# Mutations in a minibinder against a nucleotidyltransferase domain protein

The target is the polymerase beta nucleotidyltransferase domain-containing protein from Candidatus Acetothermia bacterium.

Target sequence: MDLGDLERKLCRYAREKGIEALYLFGSTASGKRTPLSDVDIAVLLPEDVPEDRYLERRLEMIAELSDLLKTDEIDLVILNRAPPLLAHRVITRGKLVFVRDDIRRTRFEARAIQEYLDTKPLYELESRYMRERIKEGRFGDRS

Starting binder sequence: SPYYSYDETLEEARKMLKKGLSPKEVYKYFRAQVKAMGLDPEELKREAENYGVDPDDPNVDPEKFAQVMALALLIVVFAQ

This is the structural model for those sequences.
Amino acid sequence: MDLGDLERKLCRYAREKGIEALYLFGSTASGKRTPLSDVDIAVLLPEDVPEDRYLERRLEMIAELSDLLKTDEIDLVILNRAPPLLAHRVITRGKLVFVRDDIRRTRFEARAIQEYLDTKPLYELESRYMRERIKEGRFGDRS
Amino acid sequence: SPYYSYDETLEEARKMLKKGLSPKEVYKYFRAQVKAMGLDPEELKREAENYGVDPDDPNVDPEKFAQVMALALLIVVFAQ
Repeated sequence: MDLGDLERKLCRYAREKGIEALYLFGSTASGKRTPLSDVDIAVLLPEDVPEDRYLERRLEMIAELSDLLKTDEIDLVILNRAPPLLAHRVITRGKLVFVRDDIRRTRFEARAIQEYLDTKPLYELESRYMRERIKEGRFGDRS
Repeated sequence: SPYYSYDETLEEARKMLKKGLSPKEVYKYFRAQVKAMGLDPEELKREAENYGVDPDDPNVDPEKFAQVMALALLIVVFAQ
């Protein structure tokens, strides 16, 4: 299945299921990857979907997408309550495939970018602390 | 919180296991998040193995699995 066919199927799926926005994100950081052994999908659900339904909706979408795309290699994340780093990376590095309401998508993206920028110094500080703890030895006991 | 929390991740893993997801399905949930952040999903597997959990072992103790997965995720997210 070429990329155009993938995107058309995903666009129709997202529309029929009432998904607010759907992005593809890449699995390889070293430049271009063309083999599509994994399908990496990020979705923004409508605001009226309660958070306690996200796990159920994720499992349902994976099963439906596996059938639609003829593959068991689906990676799916839900963006609505995702940590700022995750949302930022999908928004800035991913490819928007479908959007239902562009005003809602734009509002989500703007908030996600702002939260990432506001929290980046804390993330960098905690990352430095974690690397120092690893240099001093692994934390946590082996079970 | 704007960053991953050990306690919140642990509770999320526990909830998924209580709802009947297998350890492998819980592992794939966190693996997808690592990929979405632009981080290396193989590092998540390696860190879990460093703490005595093979994510592909169907007989892993669920509580040990949840604790190790939460720790491994924290390391991968912040040790980059």

All structures and binding outcomes described here are computer predictions, not measurements.

## Y4M and V77Y

The first variant combines Y4M, in the binder's N-terminal loop, with V77Y, in helix 4. Y4 rests against target P83, and the V77 backbone forms a hydrogen bond with target Y123.

Predicted binding is much weaker, so the starting design remains the running best. M4 only grazes P83, while Y77 keeps the backbone bond. Binder P2 and Y3 gain hydrogen bonds, but F78 loses one to target S127. Poorer packing on the proline may contribute, though neither mutation is tested alone.

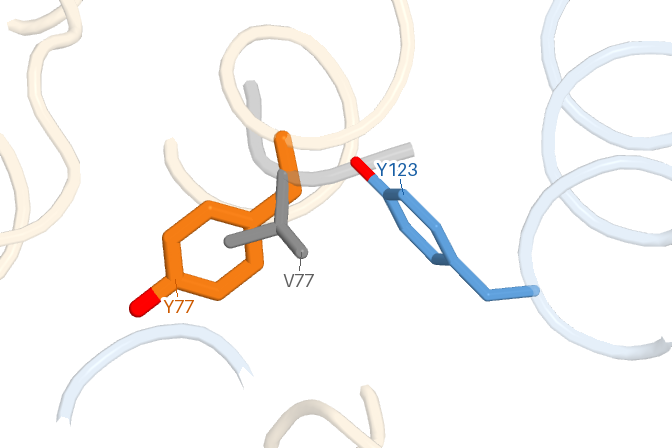
V77Y beside target Y123, with the old side chain in gray, the new one in orange and the target in blue. Here and below, any dashes link polar atoms that lie close in one sampled model; only those that persist from model to model count as bonds in the text.

## M16S and L21K

M16S in helix 1 and L21K in the following loop replace hydrophobic binder residues with polar ones. Both original side chains touch target L55, and L21 also meets L59.

The calculation strongly disfavors the pair, and it is dropped. The binder can no longer be placed reliably, plausibly because these target leucines need nonpolar partners at one or both positions.

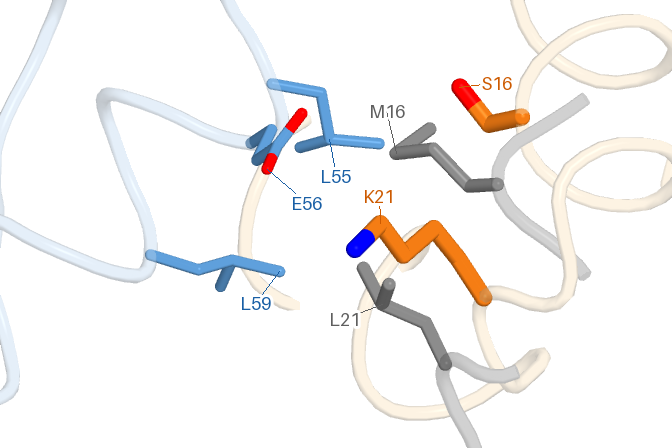
L21K and M16S with target L55, E56 and L59.

## R31M

Binder R31, in helix 2, forms a salt bridge with target D75. R31M keeps a long side chain but removes its charge.

The result is a large predicted loss against the starting design. M31 makes only marginal contact with D75, which suggests that length cannot substitute for charge pairing here.

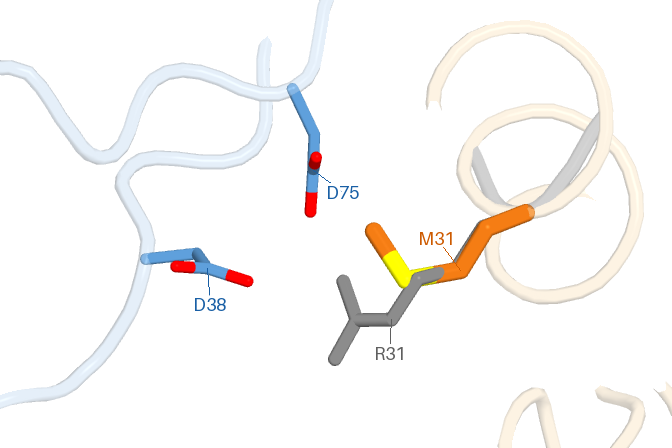
R31M near target D38 and D75.

## A32G and V77L

A32G removes a methyl group in helix 2 that sits against target D75. V77L enlarges the helix 4 residue whose backbone bonds to target Y123.

By the model, this variant is far less likely to bind than the running best. No dependable binding geometry emerges. Glycine may loosen helix 2 and leave a gap, but its effect cannot be separated from that of V77L.

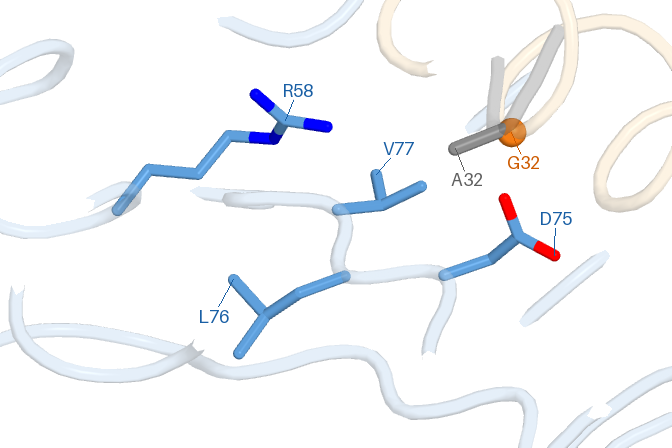
A32G with target R58, D75, L76 and V77.

## M37W

In helix 2, binder M37 lies against target L85 and L86. M37W exchanges its flexible chain for a fused aromatic ring system.

The predicted effect is strongly negative, and methionine stays. The bound arrangement becomes uncertain, perhaps because tryptophan is too large for the space beside the leucines.

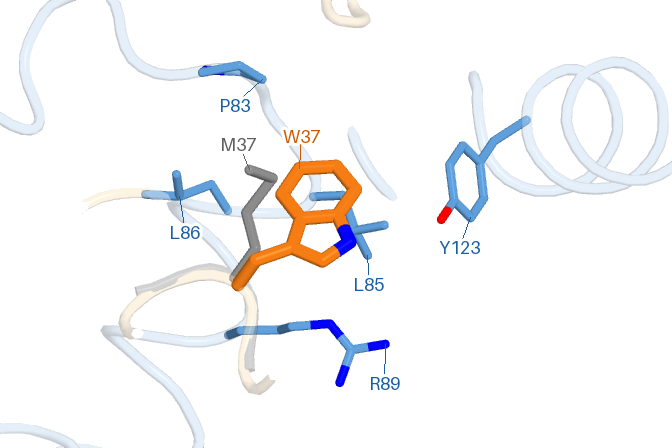
M37W with target P83, L85, L86, R89 and Y123.

## R31Y

R31Y puts a neutral aromatic residue in place of the helix 2 arginine that pairs with target D75.

Predicted binding is again much weaker than for the starting design. The model finds no convincing placement for the binder. Together with R31M, this points to a need for positive charge at position 31, which a hydroxyl cannot supply.

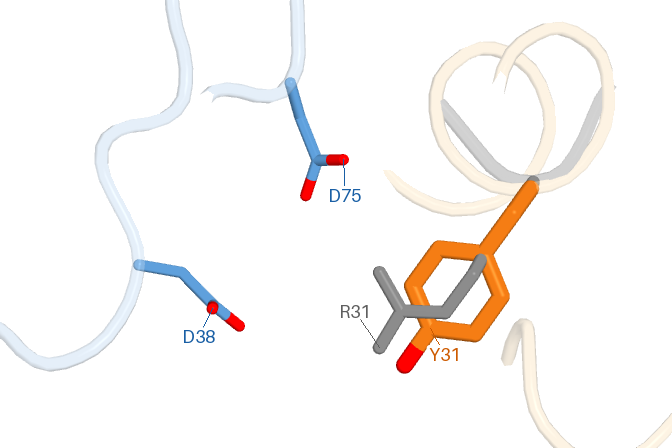
R31Y, overlaid on the earlier design's pose, with target D38 and D75.

## Y29L and Y51F

Y29L replaces a helix 2 tyrosine that leans on target R58. Y51F removes the hydroxyl from a helix 3 tyrosine that contacts target F139 and hydrogen-bonds to its backbone.

The pair gives a predicted gain and becomes the running best. L29 fits against target R58 and L59 and makes a backbone hydrogen bond to R58, whereas F51 has no consistent partner in this structure. Binder K19 takes over from L21 at target L55, and binder K28 bonds to the backbone of target D72. The contacts suggest a better fit around helix 2, although this variant alone cannot assign the gain to either mutation.

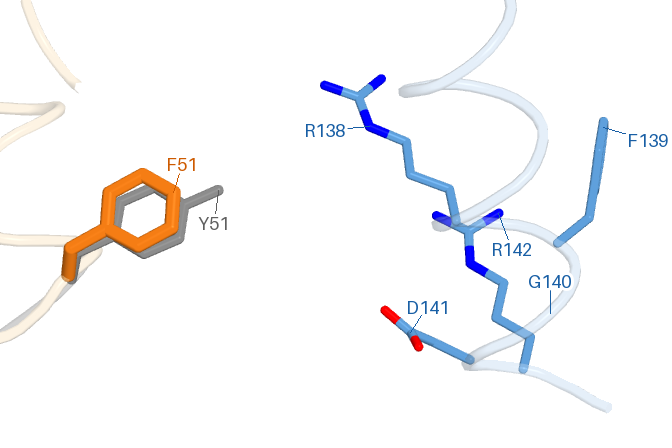
Y51F with target R138, F139, G140, D141 and R142.

## F78E

Binder F78, in helix 4, lies across target Y123, E126, S127 and M130, with a backbone hydrogen bond to S127. F78E trades its ring for a carboxylate.

The calculation favors this mutation, which joins Y29L and Y51F in the running best. E78 still touches S127 and forms a salt bridge with target R131. That charge pair appears to outweigh the lost aromatic packing, even though binder K35 also loses contact with target F25, and binder V77 its bond to Y123.

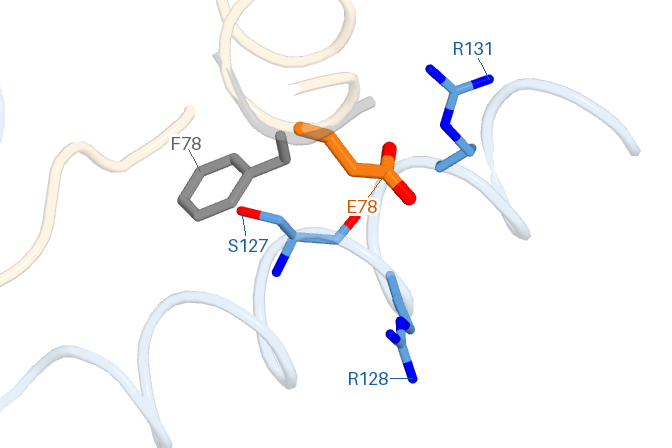
F78E with target S127, R128 and R131, the old binder overlaid on the new pose.

## L21Q

In the new running best, the binder's loop residue L21 contacts target L59. L21Q introduces a polar amide of similar size.

A large predicted loss follows, and leucine is retained. Q21 merely brushes target L55 and L59. Among other shifts, binder K19 leaves L59 and binder K28 loses a salt bridge to target E73. As with the variant containing L21K, the likely cause is poorer nonpolar cover for the target's leucines.

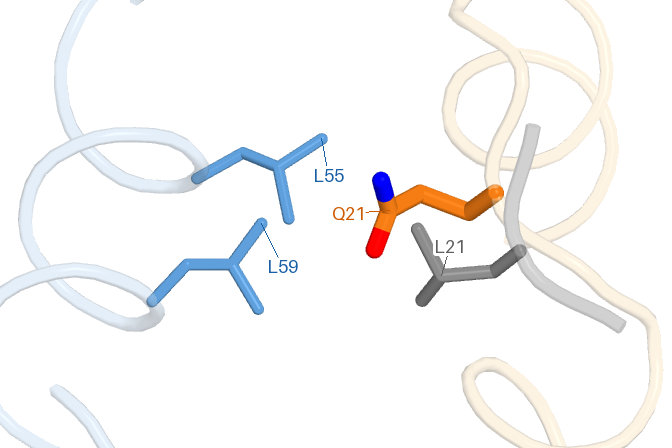
L21Q beside target L55 and L59.

## K35R

K35, in binder helix 2, forms salt bridges with target D38, D40 and D75. K35R preserves the charge but spreads it over a guanidinium group.

Predicted binding is weaker, so lysine stays. R35 pairs with the same aspartates, and the contacts therefore do not explain the loss. The compact ammonium group of lysine may simply fit this acidic cluster better.

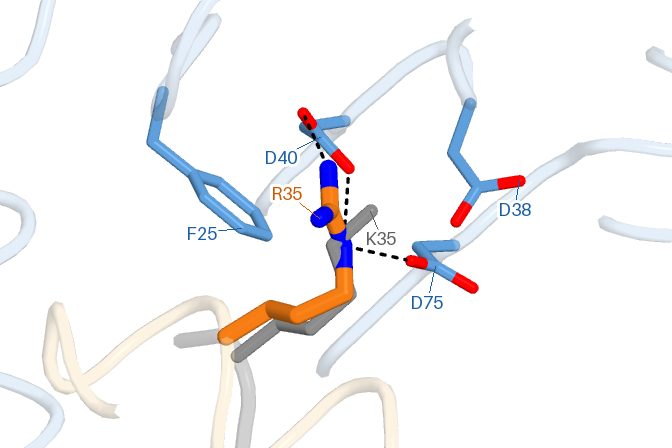
K35R with target F25, D38, D40 and D75.

## E78A

E78A shortens the helix 4 glutamate that touches target S127 and pairs with R131.

The predicted effect is negative and large, leaving the running best unchanged. A78 contacts only target M130. Because nothing else is mutated, this supports the inference that the glutamate is valuable for its salt bridge, and that merely removing the original ring is not enough.

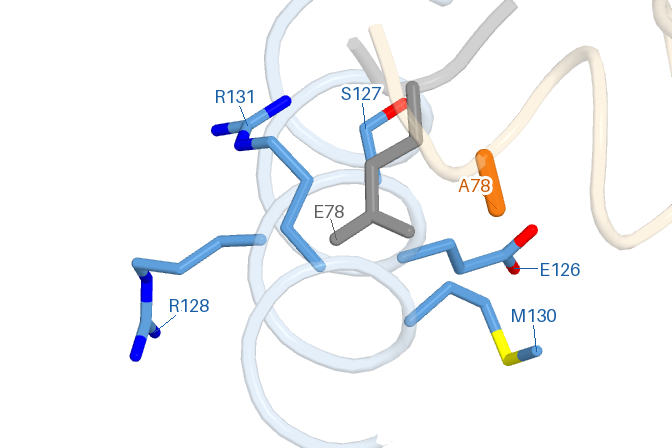
E78A with target E126, S127, R128, M130 and R131.

## F51R

In the running best, F51 of binder helix 3 now rests on target I134. F51R makes this position positively charged.

The variant is less likely to bind, by the model, and is set aside. R51 loses I134 and only skims target F139, although binder Y3 gains contact with target Y116. A charged group is probably a poor match for this nonpolar surface.

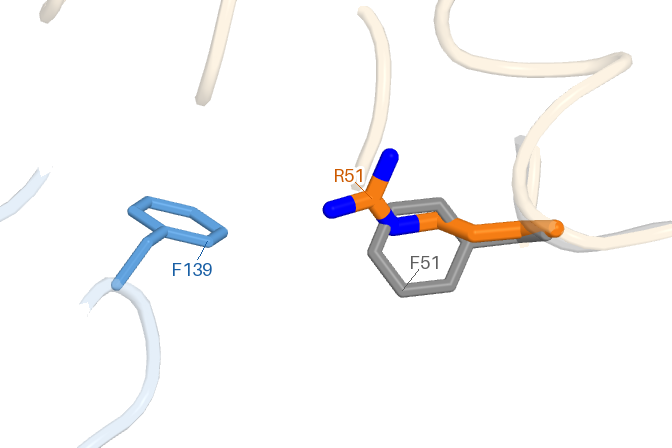
F51R near target F139, with the old binder superimposed on the new pose.

## L29F

L29F returns an aromatic ring to helix 2, where binder L29 meets target R58 and L59 and makes a backbone hydrogen bond to R58.

The mutation is heavily disfavored by the calculation and is not kept. F29 still touches R58 but loses both L59 and the hydrogen bond. Binder K19 also parts from L59, and binder K28 from target E73, while helix 4 gains backbone bonds. A ring may prevent helix 2 from seating as it does with leucine, which suggests that Y29L contributes to the earlier gain.

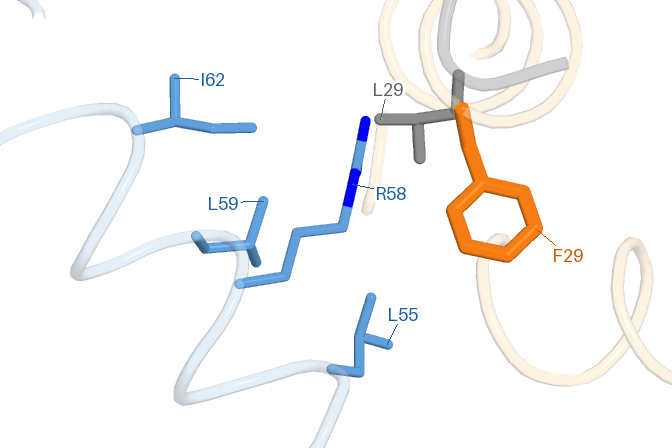
L29F with target L55, R58, L59 and I62.

## L29Y and E78L

L29Y restores the starting tyrosine where binder L29 contacts target R58 and L59. E78L makes the helix 4 partner of target S127 and R131 nonpolar.

Predicted binding falls well below that of the running best. The binder shifts, and its Y4 and K19 lose packing contacts. Y29 touches only R58, while L78 meets target Y123 and M130 and bonds to S127 through its backbone. Both mutations probably contribute, given the separate results for L29F and E78A.

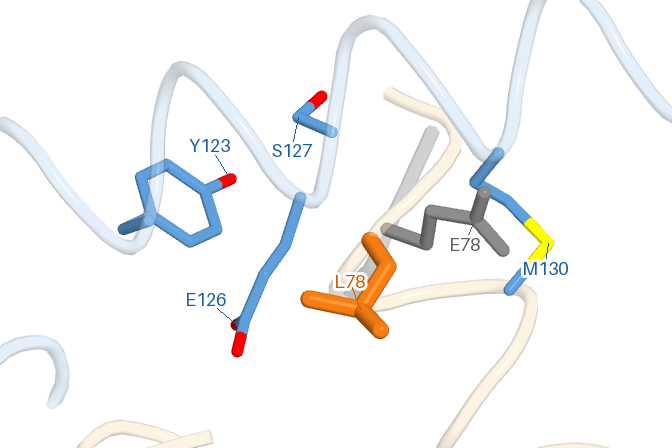
E78L with target Y123, E126, S127 and M130, the old binder overlaid on the new pose.

## Y3S and E78R

Y3S shrinks a residue of the binder's N-terminal loop that lies against target Y123. E78R reverses the charge that helix 4 presents to target R131.

This variant shows a large predicted loss and is discarded. S3 still contacts Y123, but R78 has no salt bridge and scarcely reaches target E126. Repulsion from R131 is a reasonable explanation, though a cost from Y3S cannot be excluded.

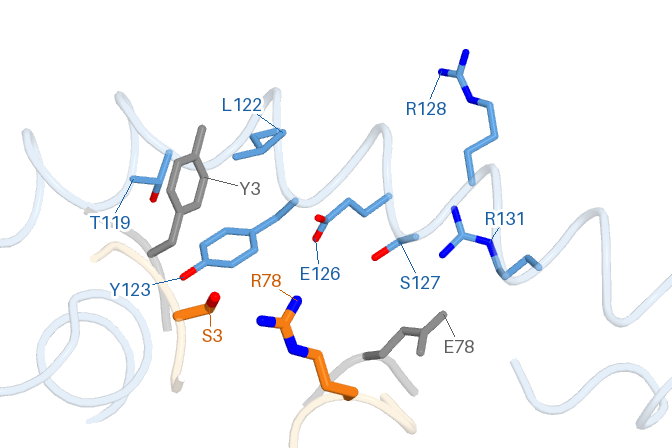
Y3S and E78R with target residues including Y123, E126, S127 and R131.

## K28M

Binder K28, in helix 2, forms salt bridges with target E73 and D75. K28M offers a similar shape without the charge.

The model rates the variant much less likely to bind, so K28 is retained. No well-defined complex is obtained, which suggests that this charge helps hold helix 2 on the acidic patch.

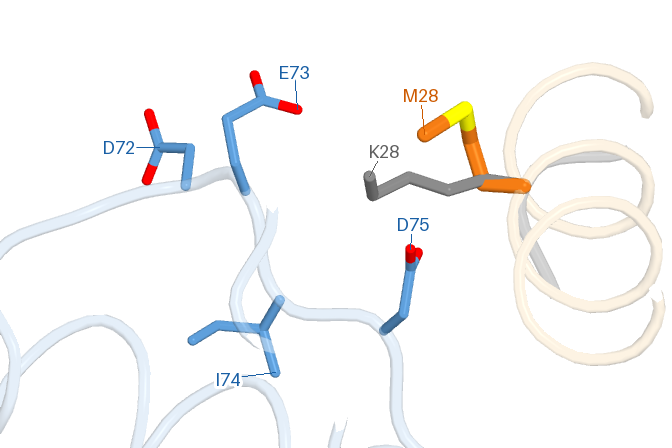
K28M, superimposed on the earlier design's pose, with target D72, E73, I74 and D75.

## M37Y and F51M

M37Y places a ring where binder helix 2 meets target L85 and L86. F51M removes the helix 3 ring that touches target I134.

Predicted binding is essentially unchanged, and the running best stands. Y37 keeps both leucine contacts, M51 has no persistent partner, and binder Y4 gains a hydrogen bond to the backbone of target R81. Position 37 seems to accommodate tyrosine more readily than the larger tryptophan, although the two mutations could be offsetting each other.

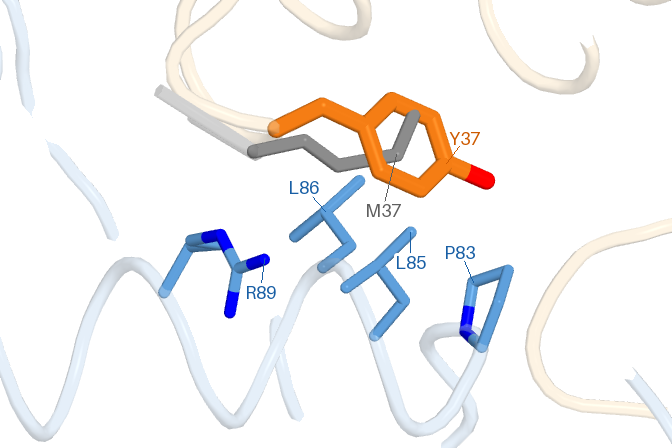
M37Y with target P83, L85, L86 and R89.

## K28F and E78F

K28F replaces the helix 2 lysine paired with target E73 and D75. E78F restores the starting phenylalanine where helix 4 contacts target S127 and R131.

The predicted effect is sharply negative, and neither mutation is carried forward. The binder's position is unresolved. Removing salt bridges at both sites is the likely cause, in line with K28M and E78A.

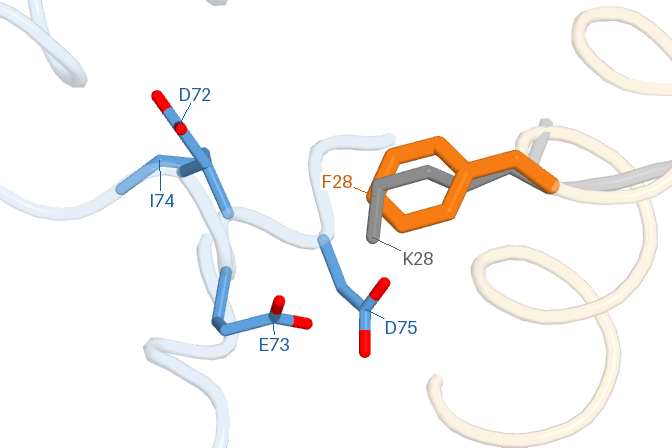
K28F, overlaid on the earlier design's pose, with target D72, E73, I74 and D75.

## The design with Y29L, Y51F and F78E

The best design overall carries Y29L, Y51F and F78E. Its predicted binding is stronger than that of the starting design, and its interface is modelled with confidence.

Final binder sequence: SPYYSYDETLEEARKMLKKGLSPKEVYKLFRAQVKAMGLDPEELKREAENFGVDPDDPNVDPEKFAQVMALALLIVVEAQ

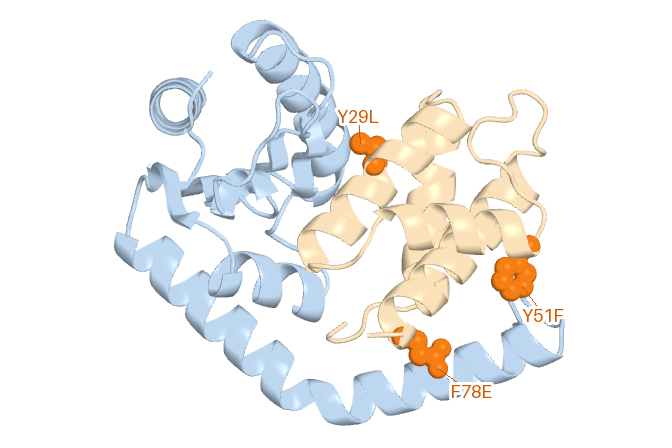
The final complex, with the target in pale blue, the binder in pale orange and the mutated side chains as orange spheres.

## What the predictions favor

The predictions favor a binder whose helix 2 presents positive charge to target D38, D40, E73 and D75. Binder K28, R31 and K35 supply it, with lysine preferred over arginine at position 35. Helix 4 benefits from the opposite charge, a glutamate at position 78 facing target R131.

Nonpolar contacts complete the interface. Leucine is preferred at binder positions 21 and 29, beside target L59. Methionine suits position 37, against target L85 and L86, and tyrosine may also serve. Position 51 appears more permissive, although phenylalanine fares better than arginine.

The calculations argue against neutral residues at binder positions 28 and 31, polar ones at 21, aromatic rings at 29, tryptophan at 37 and loss of the negative charge at 78. Keeping binder Y3, Y4, M16, A32 and V77 is also prudent, but that evidence comes only from paired mutations.